Antibody substitutions against a rhodanese-like domain-containing protein

The target is a rhodanese-like domain-containing protein from the Terrabacteria group: MNRLDYFKARLEANMSPMEYRKAKKEHPENYVLVDVRVGPVTVRKEVLEGATVIPLNELQDRMSELPKEKTIVLYCWDTWCTLASKAAVLLLENGFDAKELYGGLAAWKTLDFPTLGLSEEASSSNGDSGVDCEC

The starting antibody Fv, numbered sequentially along its heavy (H:) and light (L:) chains: VH: QVQLVQSGAEVKKPGASVKVSCKAFGYNFLSSAIHWVRQAPGQGLEWVGWISPSRGKTNYAQKFQGRVTMTRDTSISTAYMELSRLRSDDTAVYYCARDIFAPDDEQIWGQGTMVTVSS VL: DIQMTQSPSSVSASVGDRVTIACRASESINKFLNWYQQRPGKAPQLLIYAASKLQSGVPSRFSGSGSGTDFTLTINSLQPEDFATYYCQQYHGNGSTFGGGTKLEIK

Folding the sequences together gives this model.
Amino acid sequence: MNRLDYFKARLEANMSPMEYRKAKKEHPENYVLVDVRVGPVTVRKEVLEGATVIPLNELQDRMSELPKEKTIVLYCWDTWCTLASKAAVLLLENGFDAKELYGGLAAWKTLDFPTLGLSEEASSSNGDSGVDCEC
Amino acid sequence: QVQLVQSGAEVKKPGASVKVSCKAFGYNFLSSAIHWVRQAPGQGLEWVGWISPSRGKTNYAQKFQGRVTMTRDTSISTAYMELSRLRSDDTAVYYCARDIFAPDDEQIWGQGTMVTVSS
Amino acid sequence: DIQMTQSPSSVSASVGDRVTIACRASESINKFLNWYQQRPGKAPQLLIYAASKLQSGVPSRFSGSGSGTDFTLTINSLQPEDFATYYCQQYHGNGSTFGGGTKLEIK
């Protein structure tokens, strides 16, 4: 893969927070935002507004809960966190349309976009705490 | 109040085409994919394909590639399925439905449209 | 295409019985499987999605289980309204297929 192909693929595989919010506003029915961060709620603390919480270690078992007809937009902590890319690979291998939210939580907060407190309300995980972030 | 209402029964000759309509009521037509599923008399269910109303993107079962065309008119919240080069084994009730691949909530099915293909 | 083999094709049972219907996929479909009930002359109705999750408003006597290639629908304590035809549906990948159906008849 040459550099031109790489940068084309990168643009196709990603949405910036601004692109995502515009697309979601214009076509709210086309997108599901998924938070794939792992670790306890006390570490994760908050979630992007509108995100479904499915930690990567649960995604294999729970991806059948996601709609196949929509674009699944995945995020992690920041650009250095590979969990969203790993989640995208898993979903694409199983017939989903998936993209990464570029810059993750960090970029979202830098742009002053809204978040919610991560609690029992925002989480769908059982009672078993996840592993801390390995990133 | 949320419903999908389909066009009436049709009788066609082999080699003709049929176009079945599916009008959405009580929800945002753009919010969900519309699927088409058929059922021959006394037989099981067969998935034909789906269309995204917002994008116009389609996905067809391989068996129907080249014979089926799915379209929509977003101004009247209506999806269409057209099947060409009809043969007697295309005789079936054709259903439209939303959210068949969604993991939640209310799937909504149309009442079905009987298409009879006979010489 | 992924083939869905459903068994038995029909079953006779009495009110109060437990009935189990099987569905096998020709390749792994993870948990991308729905179960439907269809009464004569009516459109199908969703019972179970994601292999085991009960659709809203569906009685708890219905349950689904399985992952990969082998799936079951179980009806505990059969009621008169449960006499119908049942279908499994896979939605793995970018397409879908249904099982051949199981007709549940009163004995």

All structures and binding outcomes described here are computational predictions, not measurements.

1. What does H:Ser54Gln + L:His92Ser do to the starting design? The predicted effect is negative. Originally H:Ser54 hydrogen-bonds to target Asn30, and L:His92 to target Asn94. The variant cannot be placed reliably on the target, and neither substitution can be blamed alone.

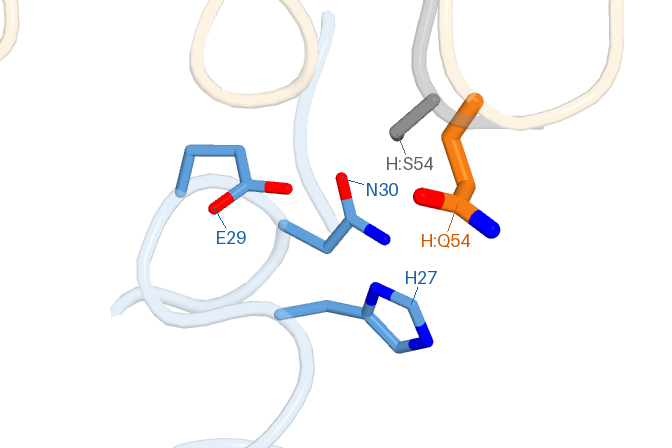
H:Ser54Gln, with the old side chain in gray, the new one in orange, and target His27, Glu29 and Asn30 in blue. Each close-up shows one of several predicted models, with close polar atoms joined by dashes; a bond that most other predictions lack is treated as absent in the text.

2. How does H:Ser54Lys fare by itself? Predicted binding is much weaker, and no dependable binding geometry emerges. In the starting arrangement, a long, charged side chain may be a poor replacement for the small CDR-H2 serine that bonds to target Asn30.

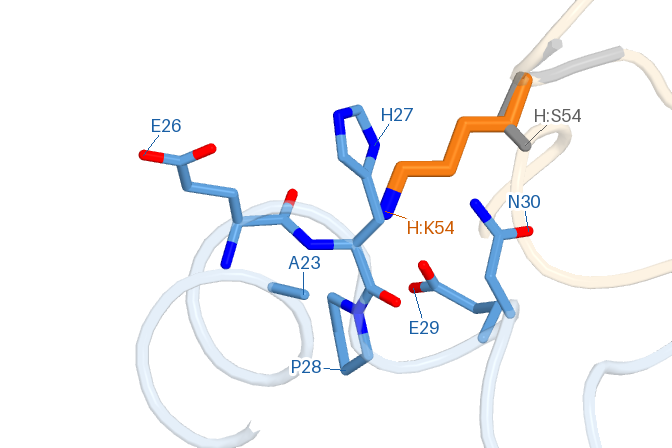
H:Ser54Lys beside target Glu26, His27, Glu29 and Asn30.

3. What follows from H:Ser31Gly in CDR-H1? The variant ranks lower. Serine rests against target Glu29, whereas the glycine variant's placement is uncertain. Removing the side chain may cost that contact and loosen the loop.

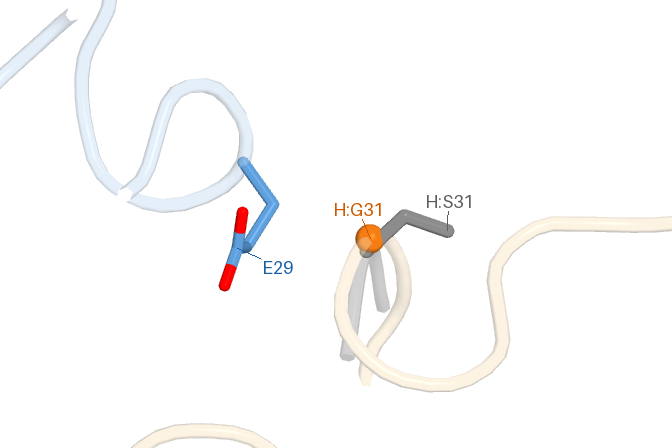
H:Ser31Gly beside target Glu29.

4. How does H:Ser31Tyr + H:Asp99His + L:Gly93Asp compare with the parent sequence? It ranks far lower. In the parent sequence, H:Ser31 lies against target Glu29, H:Asp99 grazes target Glu69, and the L:Gly93 backbone hydrogen-bonds to target Lys68. With three substitutions and no trustworthy complex, the cause stays open.

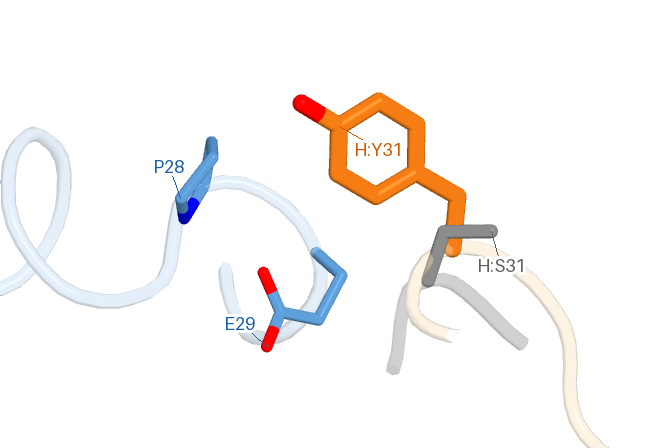
H:Ser31Tyr with target Pro28 and Glu29.

5. What is the effect of H:Ser54Arg? It is predicted to weaken binding greatly, so the starting design remains the parent sequence. The variant has no reliable placement. Like lysine, arginine may be too long to reproduce serine's bond to target Asn30 in this arrangement.

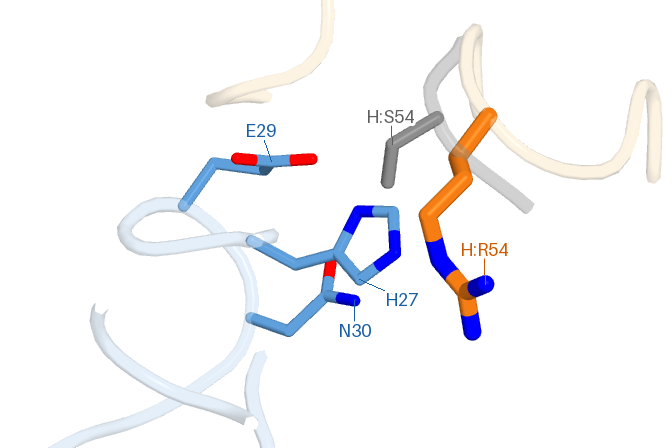
H:Ser54Arg with target His27, Glu29 and Asn30.

6. Where does H:Ser32His + L:His92Tyr rank? It ranks higher and becomes the parent sequence. L:Tyr92 replaces histidine's hydrogen bond to target Asn94 with packing against it, and its backbone bonds to target Lys68. H:His32 brushes target Glu29, where serine had no stable contact. Elsewhere, H:Trp50 and H:Ala102 gain packing, while the H:Pro103 contact with target Pro67 and hydrogen bonds from H:Phe101 and L:Asn30 disappear. The larger rings may fill the interface better, but their contributions cannot be separated.

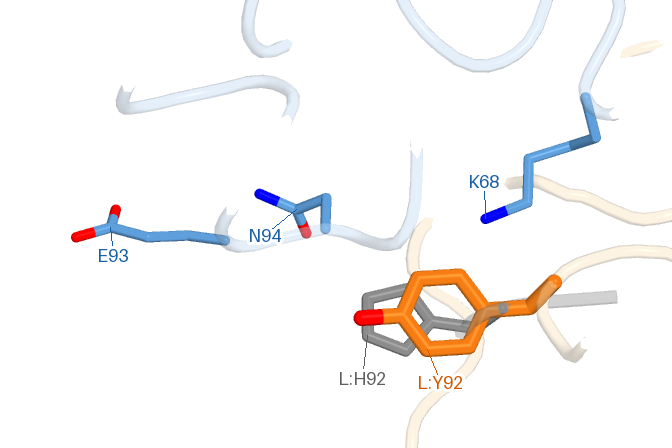
L:His92Tyr with target Lys68, Glu93 and Asn94.

7. What happens with H:Ser31Asp + H:Ser54Lys + H:Asp105Thr? Predicted binding is stronger, and all three substitutions carry forward. The antibody shifts on the target. Where H:Ser31 made only glancing contacts, H:Asp31 nestles against target His27, Glu29 and Asn30, hydrogen-bonding to that histidine and the glutamate's backbone. H:Thr105 bonds to target Lys70, whereas the aspartate had no steady partner, and H:Phe101 gains a bond between its backbone and that of target Lys68. H:Lys54 gives up the bonds serine had by now formed with target His27 and Glu29, keeping only light contacts. The changed surroundings may accommodate this lysine, which fared badly alone.

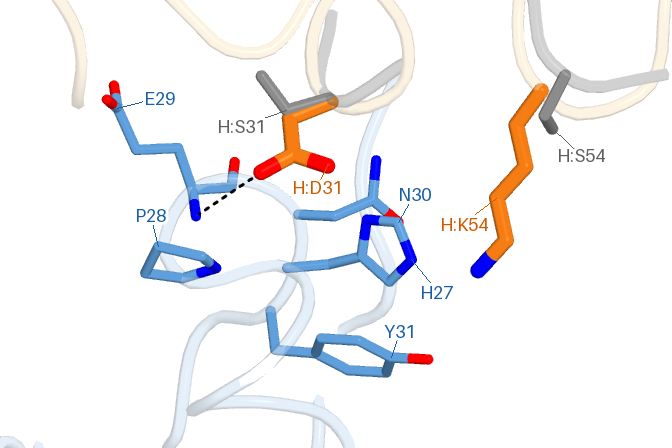
H:Ser31Asp and H:Ser54Lys with the target stretch from His27 to Tyr31.

8. How does H:Lys54Asn + H:Asp99Arg turn out? The predicted effect is strongly negative. H:Asn54, like lysine, only skims the target. H:Arg99 removes a negative charge near target Glu69, which looks attractive, yet it forms no salt bridge and lies near positive target Lys70. H:Asp31 loses its packing on target Asn30, and H:Phe101 its backbone bond to target Lys68. Arginine may disturb CDR-H3, though it is not tested alone.

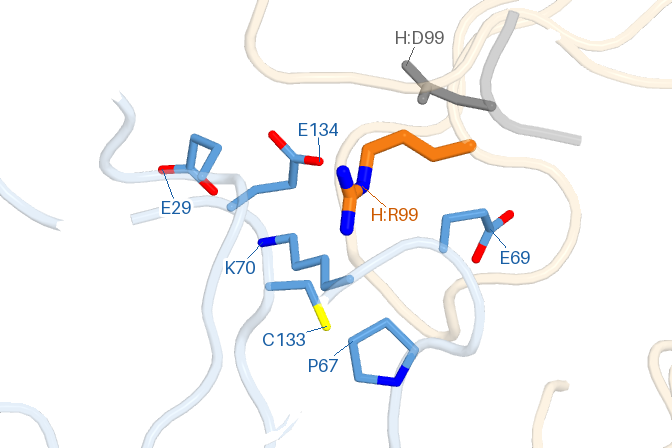
H:Asp99Arg with target Pro67, Glu69 and Lys70.

9. What does H:Asp31Asn do? It is predicted to weaken binding sharply. Asparagine still leans on target Glu29 but loses aspartate's hydrogen bonds and other packing, and H:Leu30 parts from target His27. H:Ala102 gains a backbone bond to target Glu69. Since aspartate and asparagine are similar in size, the carboxylate probably matters, perhaps as an acceptor for the target histidine.

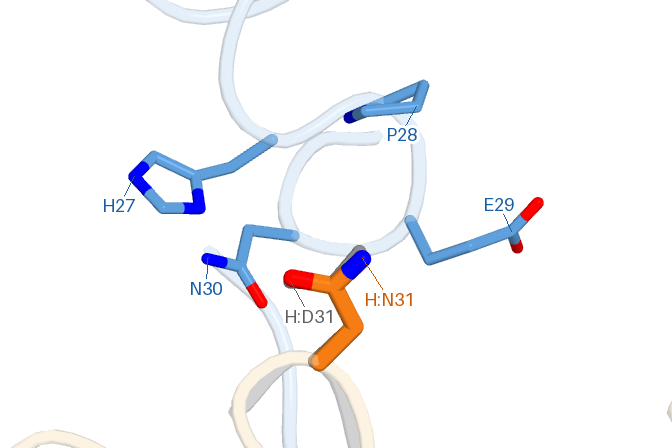
H:Asp31Asn with target His27, Pro28, Glu29 and Asn30.

10. Where does H:Thr105Ala stand against the parent sequence? It ranks lower. Alanine lacks the hydroxyl to hydrogen-bond with target Lys70 and makes no lasting contact. A new backbone bond from H:Ala102 to target Glu69 apparently does not compensate.

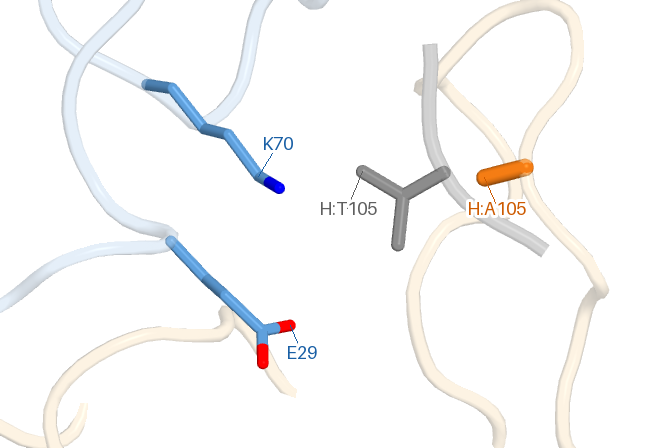
H:Thr105Ala with target Glu29 and Lys70.

11. What comes of the charge reversal H:Asp104Lys? The predicted effect is positive, and this variant becomes the parent sequence. Aspartate packed against target Pro67 and formed a salt bridge with target Lys70, while lysine merely grazes target Glu65. However, target Lys70 now pairs with H:Asp99 and bonds to the H:Asp31 backbone. The benefit may come from this exchange of partners, along with a better charge match near target Glu65.

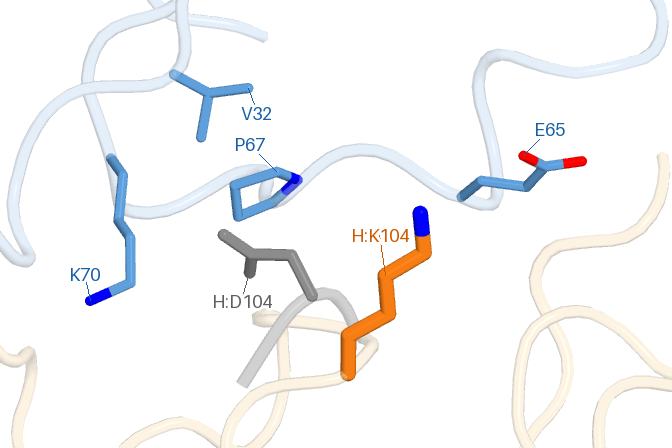
H:Asp104Lys with target Glu65, Pro67 and Lys70.

12. How does H:Leu30Asn + H:Arg55Lys + H:Gly56Asp perform? Predicted binding is essentially unchanged, and the parent sequence is kept. H:Leu30's packing on target His27 disappears, and the other two positions have no stable contact before or after. H:Asp31 loses contacts with target Glu29 and Lys70, but H:Lys54 gains a hydrogen bond to target Thr71 and a salt bridge to target Asp97, and L:Lys31 pairs with target Asp61. Gains and losses plausibly cancel.

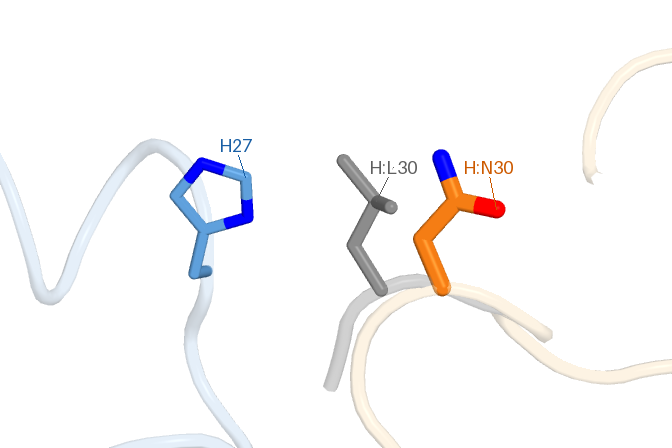
H:Leu30Asn beside target His27.

13. What results from H:Asn28Ser + H:Ala102Asp + L:Tyr92Leu? The variant ranks far lower. H:Asp102 trades alanine's packing on target Glu69 for contact with target Pro67 and a salt bridge to target Lys70, which loses its links to H:Asp31 and H:Asp99. L:Leu92 lacks tyrosine's backbone bond to target Lys68, and H:Ser28 drops faint contacts with target Glu26 and His27. The new salt bridge may displace more useful interactions, although no substitution is isolated.

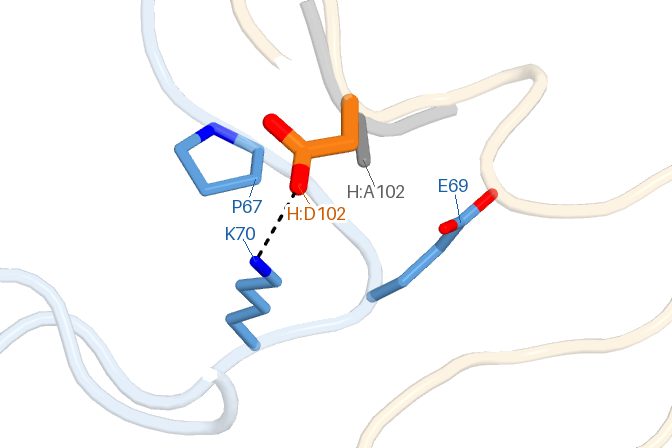
H:Ala102Asp with target Pro67, Glu69 and Lys70.

14. How does H:Asp31Val + H:Ile100Arg + L:Lys31Ser fare? Predicted binding is far weaker, with no credible placement on the target. In the parent sequence, H:Ile100 only brushes target Glu69, and L:Lys31 target Asp61 and Ser64. Valine cannot reproduce aspartate's side-chain hydrogen bonding to target His27, making it a likely but unproven culprit.

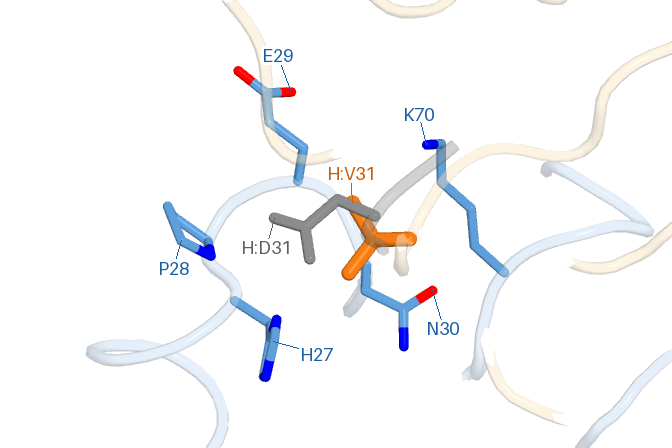
H:Asp31Val with target His27, Glu29, Asn30 and Lys70.

The best design is variant 11, carrying H:Ser31Asp + H:Ser32His + H:Ser54Lys + H:Asp104Lys + H:Asp105Thr + L:His92Tyr. It ranks far higher than the start, and its interface is predicted with moderate confidence: VH: QVQLVQSGAEVKKPGASVKVSCKAFGYNFLDHAIHWVRQAPGQGLEWVGWISPKRGKTNYAQKFQGRVTMTRDTSISTAYMELSRLRSDDTAVYYCARDIFAPKTEQIWGQGTMVTVSS VL: DIQMTQSPSSVSASVGDRVTIACRASESINKFLNWYQQRPGKAPQLLIYAASKLQSGVPSRFSGSGSGTDFTLTINSLQPEDFATYYCQQYYGNGSTFGGGTKLEIK

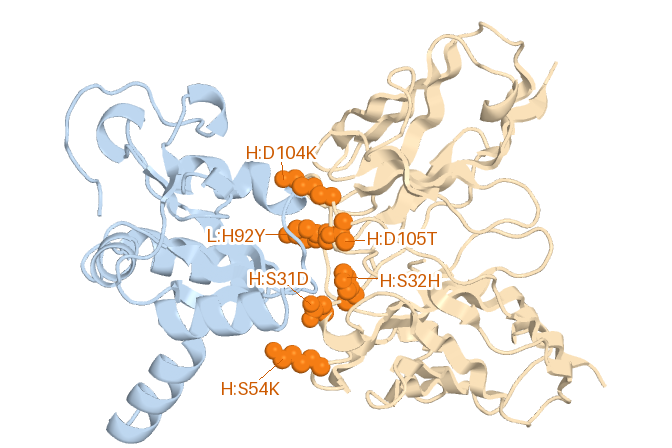
The final complex, with the target in pale blue, the antibody in pale orange, and side chains that differ from the start as orange spheres.

The predictions favor a binder that holds two target loops. For the target loop from His27 to Asn30, they favor aspartate at H:31, flanked by H:Leu30 and H:His32. Along the second loop, target Lys68 takes backbone bonds from H:Phe101 and L:Tyr91 through L:Gly93, while target Glu69 bonds to H:His35 amid small and aromatic side chains. Near target Lys70, the preferred set is H:Asp99, a hydroxyl-bearing threonine at H:105, and lysine rather than aspartate at H:104. Aromatic L:Phe32 and compact H:Pro103 supply neighboring packing, though neither was varied.

The predictions disfavor losing the carboxylate at H:31 or the hydroxyl at H:105, and placing long side chains at H:54 without supporting substitutions. New charges at H:100, H:102 or L:93, and replacement of H:Asp99, also look risky, although that evidence comes only from combined substitutions.